# Substitutions in an antibody Fv against a DUF2190 family protein

The target was a DUF2190 family protein from Aurantimonadaceae.

Target sequence: MRDFSRDIKAEQALAPAIRVGSATGGGVDRLGFEALTFAIHAGDWTDGTHTVSADHSDDGTTWESIPADQIIGAFPVVSAVGAENTITMVGYIGDRRYVRAKSTVTGSPVTGAAIGISVLLGRAHSRPVAA

Starting Fv, with heavy (HC) and light (LC) chains each numbered sequentially: VH: QVQLQQSGAELVKPGASVKLSCKASGYTFTDYGMYWVKQRPGQGLEWIGEIYPDRDKTNFNEKFKSKATLTVDKSSSTAYMQLSSLTSEDSAVYYCTRLGVEDYWGQGTLVTVSA VL: DIQMTQSPASLSVSVGETVTITCRASENVGLQLAWYQQKQGKSPQLLVYAVDDLADGVPSRFSGSGSGTQYSLKINSLQSEDFGSYYCQHDLKGSWTFGGGTKLEIK

Modelled complex:
Amino acid sequence: MRDFSRDIKAEQALAPAIRVGSATGGGVDRLGFEALTFAIHAGDWTDGTHTVSADHSDDGTTWESIPADQIIGAFPVVSAVGAENTITMVGYIGDRRYVRAKSTVTGSPVTGAAIGISVLLGRAHSRPVAA
Amino acid sequence: QVQLQQSGAELVKPGASVKLSCKASGYTFTDYGMYWVKQRPGQGLEWIGEIYPDRDKTNFNEKFKSKATLTVDKSSSTAYMQLSSLTSEDSAVYYCTRLGVEDYWGQGTLVTVSA
Amino acid sequence: DIQMTQSPASLSVSVGETVTITCRASENVGLQLAWYQQKQGKSPQLLVYAVDDLADGVPSRFSGSGSGTQYSLKINSLQSEDFGSYYCQHDLKGSWTFGGGTKLEIK
């Protein structure tokens, strides 16, 4: 198979933006899917420390940090040239229904960095996956 | 383990300059900014400025812009702050810190300006 | 610059009590609000970032809250190791400013 666009669903976890301050994304509901991956897009970086993290929740309103043992890979810290213009994939192996992504900004940047985050959902219980 | 080791205490005369150091270890020095904070005895904290070693970019609190000069030596993973034209107002403990969601602080360097 | 007004300046309390420290910003700082603890003779340490996220190793008896210009740090069931000074801090608009501090003392 040369295509898998109908095997996954992509949700915007944190809207792409040039960031000079912290932001918390909306909850992403994984109902109907067994696999979940964060995709973190870093664009140009100029200043500030941009720390990506994620929370999970059973009800979409009470949030807890995702424990490190439920993560495959590592969330990036964008604070140097070597981290700009990258895509980082981080797997979630926990069983909570909701996740959200966060970008925490410290160091009071003037220009900041471009950061956006998607959640990719796979292994659907029903196929094909709605776009 | 991330560690910030600051230079020892300084006793200096008014009008002199002093150069404080902050040696980083346990992480890639050029991946993070380094920040400097002043604390006068019995008083609160004041931000002085910051430097991003990778870009050699600085930002300053306007109050300290003519007082402090920030530099780095990437080969030794060391940040420096030079304070000029010292007065008794500059007598304080000075901290270096690497910020993020995990913060790391040096132990502080006491500067005493005494006639 | 954004001014940070922290209250109270000092507070004398007993172990086991609940303490609330407040911080008012002269303009909206959004999520760019943190709380630091400094014990006598020690460097400051981050307690709370992004208003309500606890730093690693910080006990759950600490909590942050607030939005806009009004922010609070709450300490439930205060322990003997919690005495010291507390500072709010913003890092917005190309600068960062600490509040004046709150000294928390044993009654």

All structures, and all judgments of whether binding rose, fell or held, came from computation rather than measurement.

## Design 1: HC Y32P + HC Y52S + HC N59L + HC G100N

In the starting template, HC Tyr32 lay against target Thr49 and Val77, while HC Tyr52 covered target Trp45, Asp47 and Gly48. HC Asn59 and Gly100 only grazed the target. Predicted affinity decreased sharply, and the complex could not be modelled reliably. Losing two aromatic rings may have contributed, but no substitution could be singled out.

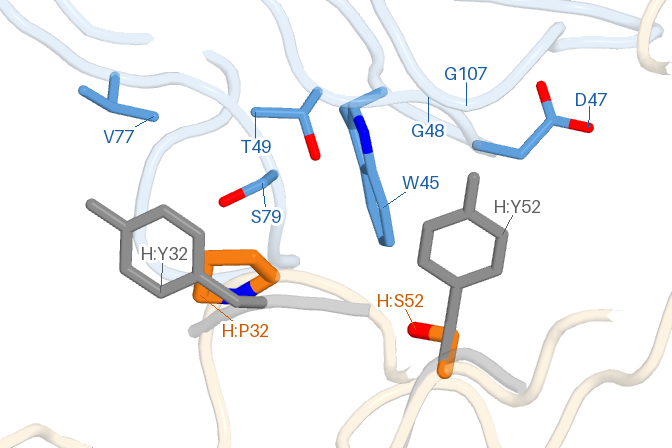
HC Y52S and Y32P, overlaid on the template's pose near target Trp45, Asp47, Thr49 and Val77, with old side chains gray, new ones orange and target residues blue. In every panel, a dashed line is a polar contact in that particular model; the text goes by what most predictions agree on, which may be fewer bonds.

## Design 2: HC Y35D + HC D54Q + LC G94N + LC S95Y

HC Tyr35 touched target Gly107, HC Asp54 met target Ala80 and Val81, and the backbones of LC Gly94 and Ser95 hydrogen-bonded to target Ser108. The combination caused a large decrease in predicted affinity. HC Gln54 kept the old contacts, but HC Asp35 had no stable partner, and LC positions 91, 92, 94 and 95 lost their bonds to target Ser108. That disruption probably outweighed new packing elsewhere.

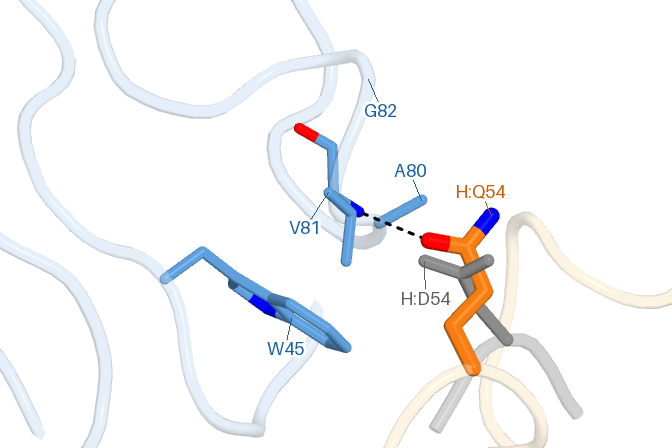
HC D54Q beside target Ala80 and Val81.

## Design 3: HC V101T

HC Val101, in CDR-H3, rested on target Thr51 and Thr104. Predicted affinity was essentially unchanged, and the template kept valine. Threonine made the same contacts, probably because it has nearly the same branched shape.

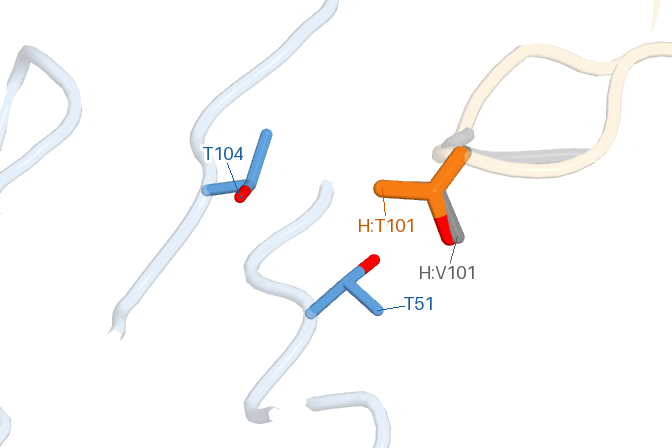
HC V101T with target Thr51 and Thr104.

## Design 4: HC Y32E

Glutamate replaced the CDR-H1 ring that lay against target Thr49 and Val77. Predicted affinity decreased. HC Glu32 only brushed those residues, suggesting that a flexible, charged side chain covered their methyl groups poorly.

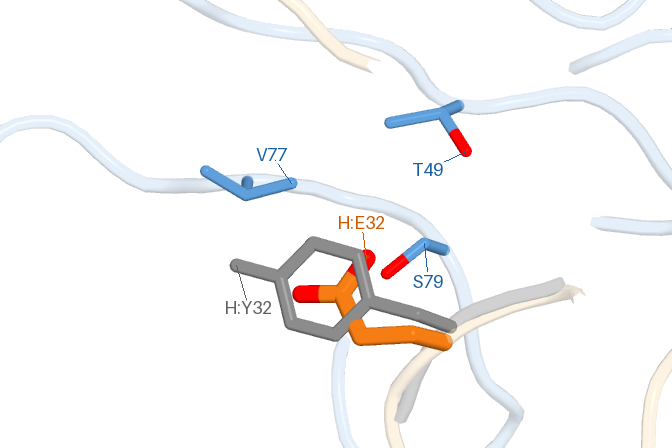
HC Y32E near target Thr49, Val77 and Ser79.

## Design 5: HC D31N

HC Asp31, in CDR-H1, hydrogen-bonded through its backbone to target Ser79. Asparagine left predicted affinity about level and was not adopted. The bond persisted, as might be expected of a main-chain contact.

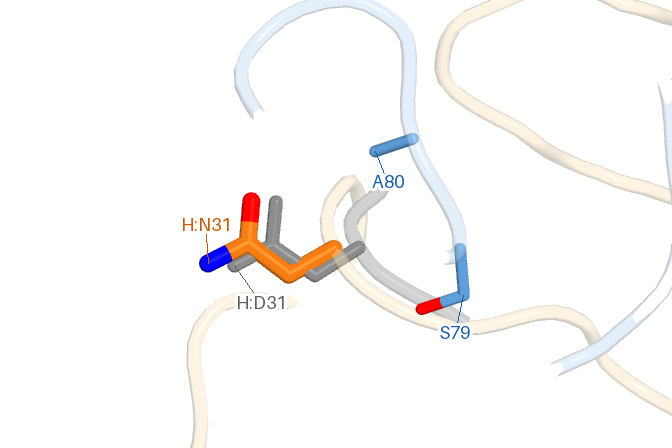
HC D31N beside target Ser79 and Ala80.

## Design 6: HC R55V

HC Arg55, in CDR-H2, formed a salt bridge with target Glu84, bonded to the backbone of target Trp45 and packed against Trp45 and Val81. With valine, predicted affinity decreased. The packing survived but both polar interactions disappeared, which likely explained the cost.

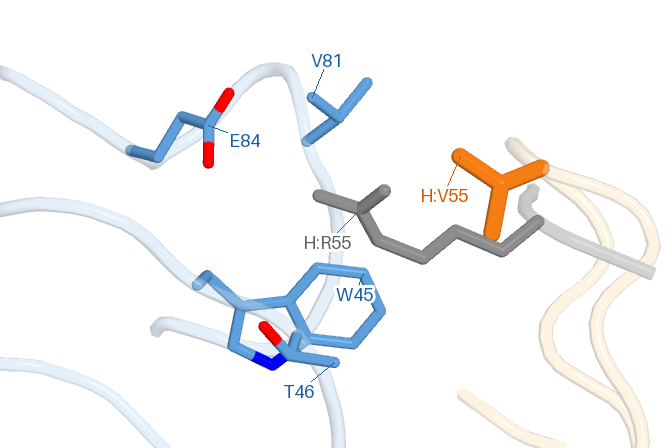
HC R55V with target Trp45, Val81 and Glu84.

## Design 7: LC W96I

LC Trp96, in CDR-L3, made only glancing contact with target Ser108. Isoleucine increased predicted affinity, and this design became the template. LC Ile96 packed against target Gly107, so the smaller, branched side chain apparently fitted this loop better than the indole.

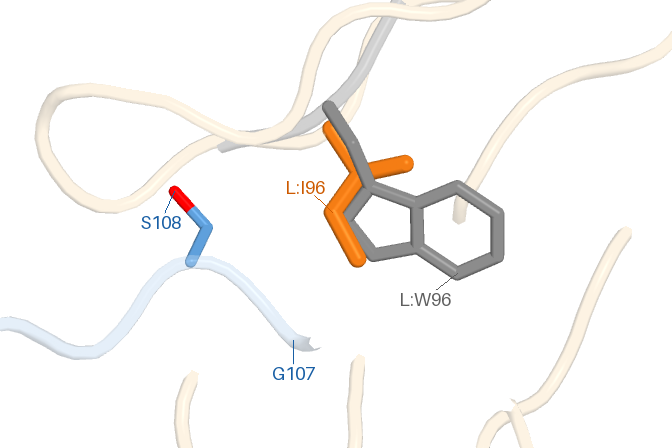
LC W96I beside target Gly107 and Ser108.

## Design 8: HC Y52N

HC Tyr52, in CDR-H2, covered target Trp45, Asp47 and Gly48 and hydrogen-bonded to the Gly48 backbone. Predicted affinity held roughly steady, so the template stood. HC Asn52 touched only target Trp45, and HC Lys57 lost its packing and its salt bridge to target Asp47. The contacts did not explain why these losses were tolerated.

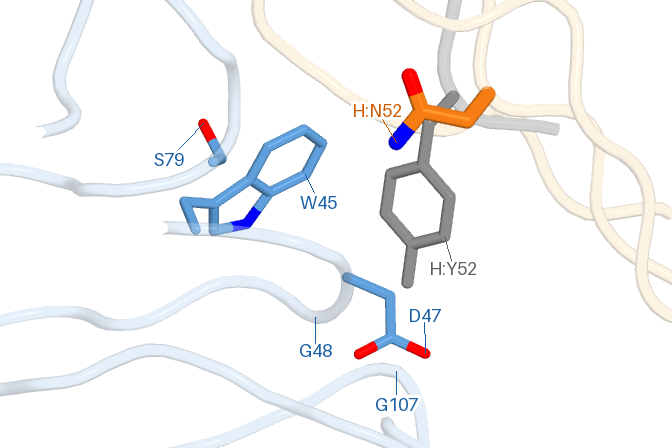
HC Y52N near target Trp45, Asp47 and Gly48.

## Design 9: LC Q32L

LC Gln32, in CDR-L1, touched target Gly21 and hydrogen-bonded to the target's Ser22 side chain and Ser22 and Val105 backbones. A large decrease in predicted affinity followed. Leucine packed against target Gly21 and Ser22 but could make none of those bonds, and LC Asp91 lost its bonds to target Gly107 and Ser108. The amide probably both anchored the light chain and helped position CDR-L3.

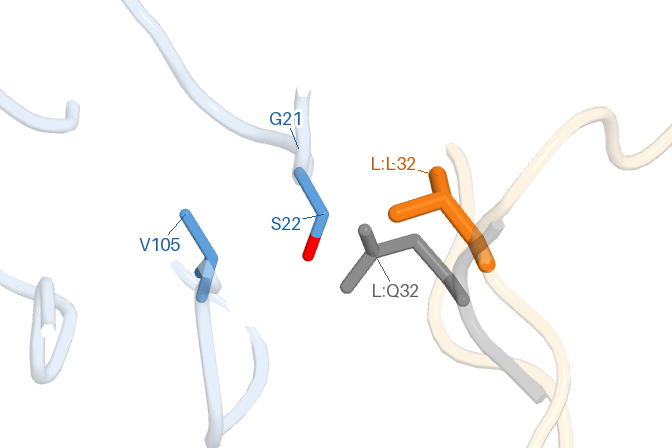
LC Q32L with target Gly21, Ser22 and Val105.

## Design 10: HC D31K

This substitution reversed the charge of HC Asp31, whose backbone bonded to target Ser79. There was no appreciable change in predicted affinity, and lysine was not kept. The bond again remained, suggesting that charge mattered little here.

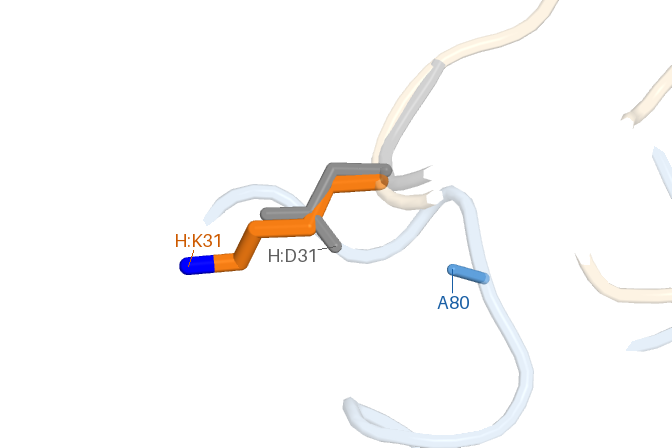
HC D31K near target Ala80.

## Design 11: HC D31Q + HC Y52T + HC L99N + LC D91W

LC Asp91 bonded to target Gly107 and Ser108, HC Asp31 to target Ser79, and HC Tyr52 to target Gly48. HC Leu99 skimmed target Thr49 and Thr106. Predicted affinity decreased steeply, and no dependable binding orientation emerged. Tryptophan may have crowded the target's Gly107 loop, although its effect was not isolated.

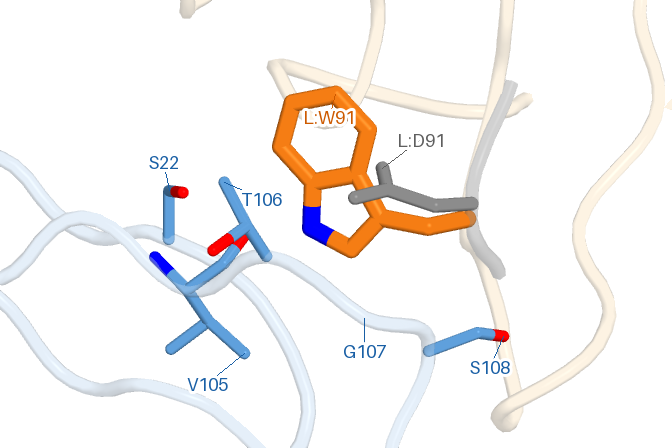
LC D91W, overlaid on the template's pose near target Thr106, Gly107 and Ser108.

## Design 12: HC Y52I + HC G100R + LC D91E + LC I96V

HC Tyr52 sat on the target's Trp45 loop, HC Gly100 grazed target Thr106, and LC Asp91 and Ile96 both met target Gly107. Together the substitutions greatly decreased predicted affinity. The model was too uncertain to assign contacts. Longer side chains at HC 100 and LC 91 may have lacked room, but the cause remained unresolved.

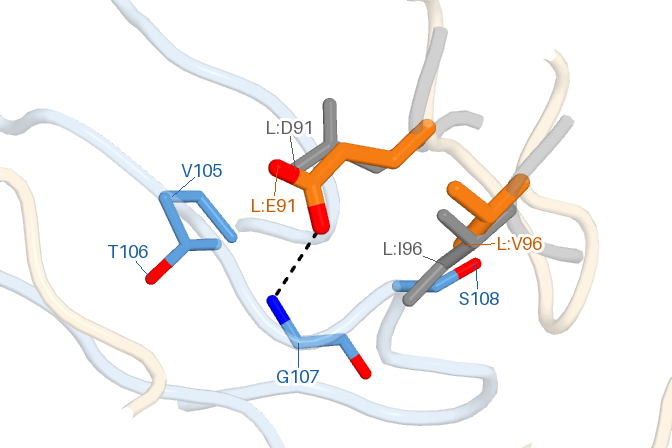
LC D91E and I96V near target Thr106, Gly107 and Ser108.

## Design 13: HC L99I

HC Leu99, in CDR-H3, lightly touched target Thr49 and Thr106. Predicted affinity increased, and isoleucine entered the template. HC Ile99 packed against target Thr106 and Gly107, and its backbone bonded to target Thr49. The HC Gly100 backbone gained a bond to target Thr106, while HC Glu50 replaced HC Tyr35 against target Gly107. Branching nearer the main chain may have seated the loop more closely.

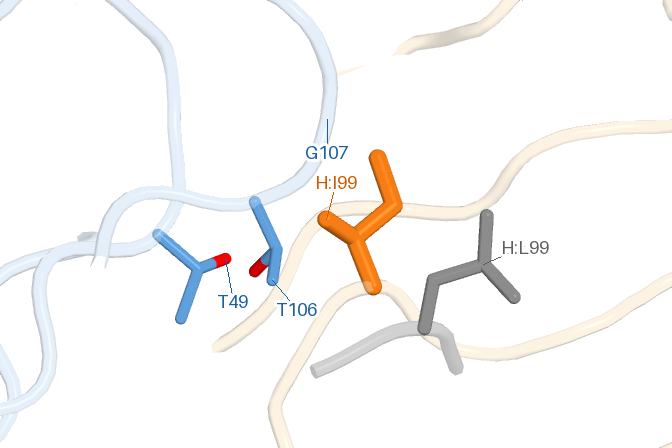
HC L99I with target Thr49, Thr106 and Gly107.

## Design 14: HC D31S + HC D54S + HC G100S + LC S95Y

The backbones of HC Asp31, HC Gly100 and LC Ser95 bonded to target Ser79, Thr106 and Ser108, respectively. HC Asp54 touched target Ala80 and Val81 and bonded to the latter's backbone. The set increased predicted affinity and was carried forward whole.

Those contacts persisted, except that HC Ser100 lost the bond to target Thr106. HC Arg55 gained packing against target Val81, while HC Glu50 and Lys57 lost some packing. These shifts did not clearly explain the gain, and no single substitution could be credited.

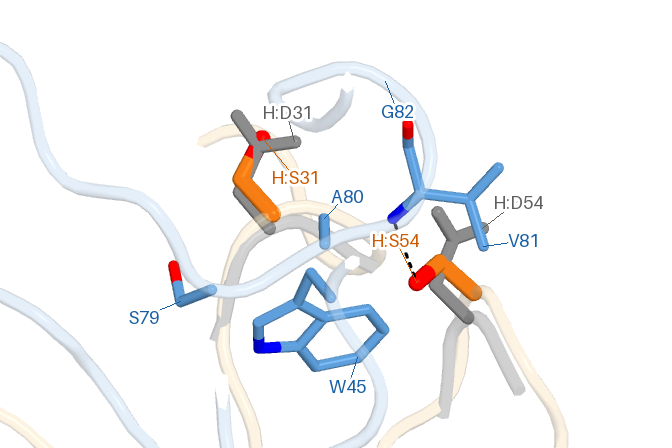
HC D54S and D31S near target Ser79, Ala80 and Val81.

## Design 15: LC Y95D

The newly installed LC Tyr95 bonded through its backbone to target Ser108. Aspartate gave much the same predicted affinity, and tyrosine stayed. The bond was preserved and LC Ile96 added contact with target Ser108, so the ring seemed dispensable.

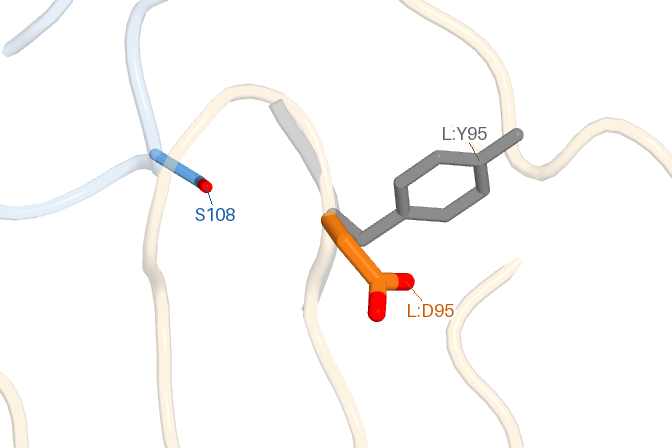
LC Y95D beside target Ser108.

## Design 16: HC Y32Q

HC Tyr32 rested against target Thr49 and Val77 in this template too. Glutamine decreased predicted affinity. It scarcely reached either residue, and HC Ile99 shifted its backbone bond from target Thr49 to Thr106 while losing packing there. Since neutral glutamine and charged glutamate both cost predicted affinity, loss of the ring was the likelier shared cause.

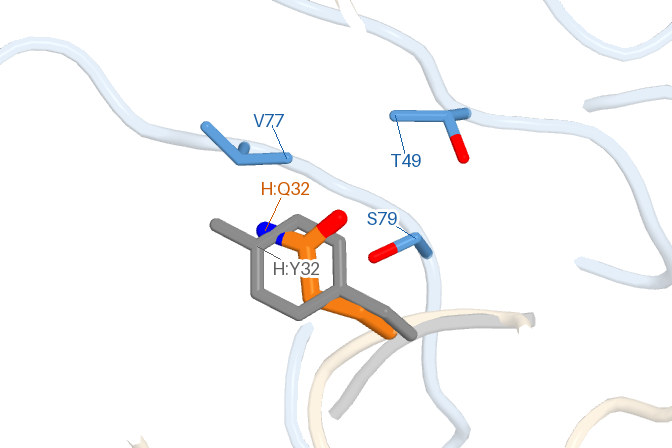
HC Y32Q near target Thr49, Val77 and Ser79.

## HC D31S + HC D54S + HC L99I + HC G100S + LC S95Y + LC W96I

Design 14, which inherited the substitutions of designs 7 and 13, was the best overall. Its predicted affinity was far above that of the starting Fv, and its interface was modelled with confidence.

Final sequence: VH: QVQLQQSGAELVKPGASVKLSCKASGYTFTSYGMYWVKQRPGQGLEWIGEIYPSRDKTNFNEKFKSKATLTVDKSSSTAYMQLSSLTSEDSAVYYCTRISVEDYWGQGTLVTVSA VL: DIQMTQSPASLSVSVGETVTITCRASENVGLQLAWYQQKQGKSPQLLVYAVDDLADGVPSRFSGSGSGTQYSLKINSLQSEDFGSYYCQHDLKGYITFGGGTKLEIK

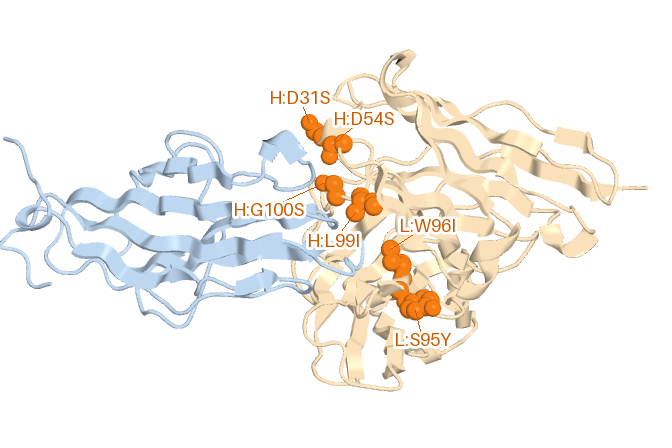
The final complex, with the target pale blue, the binder pale orange and side chains that differ from the start as orange spheres.

## What the predictions favored

Against the target's Thr106 to Ser108 segment, the predictions favored compact, branched hydrophobic side chains: isoleucine at HC 99 and at LC 96 each helped alone. They also favored an amide at LC 32 to bridge target Ser22 and Val105, an aromatic ring at HC 32 over target Thr49 and Val77, and arginine at HC 55 to reach target Glu84.

HC 31 and LC 95, which made contact through their backbones, tolerated varied side chains. HC 101 accepted threonine, and HC 52 accepted asparagine.

The models argued against replacing LC Gln32 or HC Arg55 with aliphatic residues, or HC Tyr32 with flexible polar ones. They also favored preserving the CDR-L3 hydrogen bonds to target Gly107 and Ser108. Every design that replaced LC Asp91 or broke its bonds had far lower predicted affinity, although that residue was never changed alone.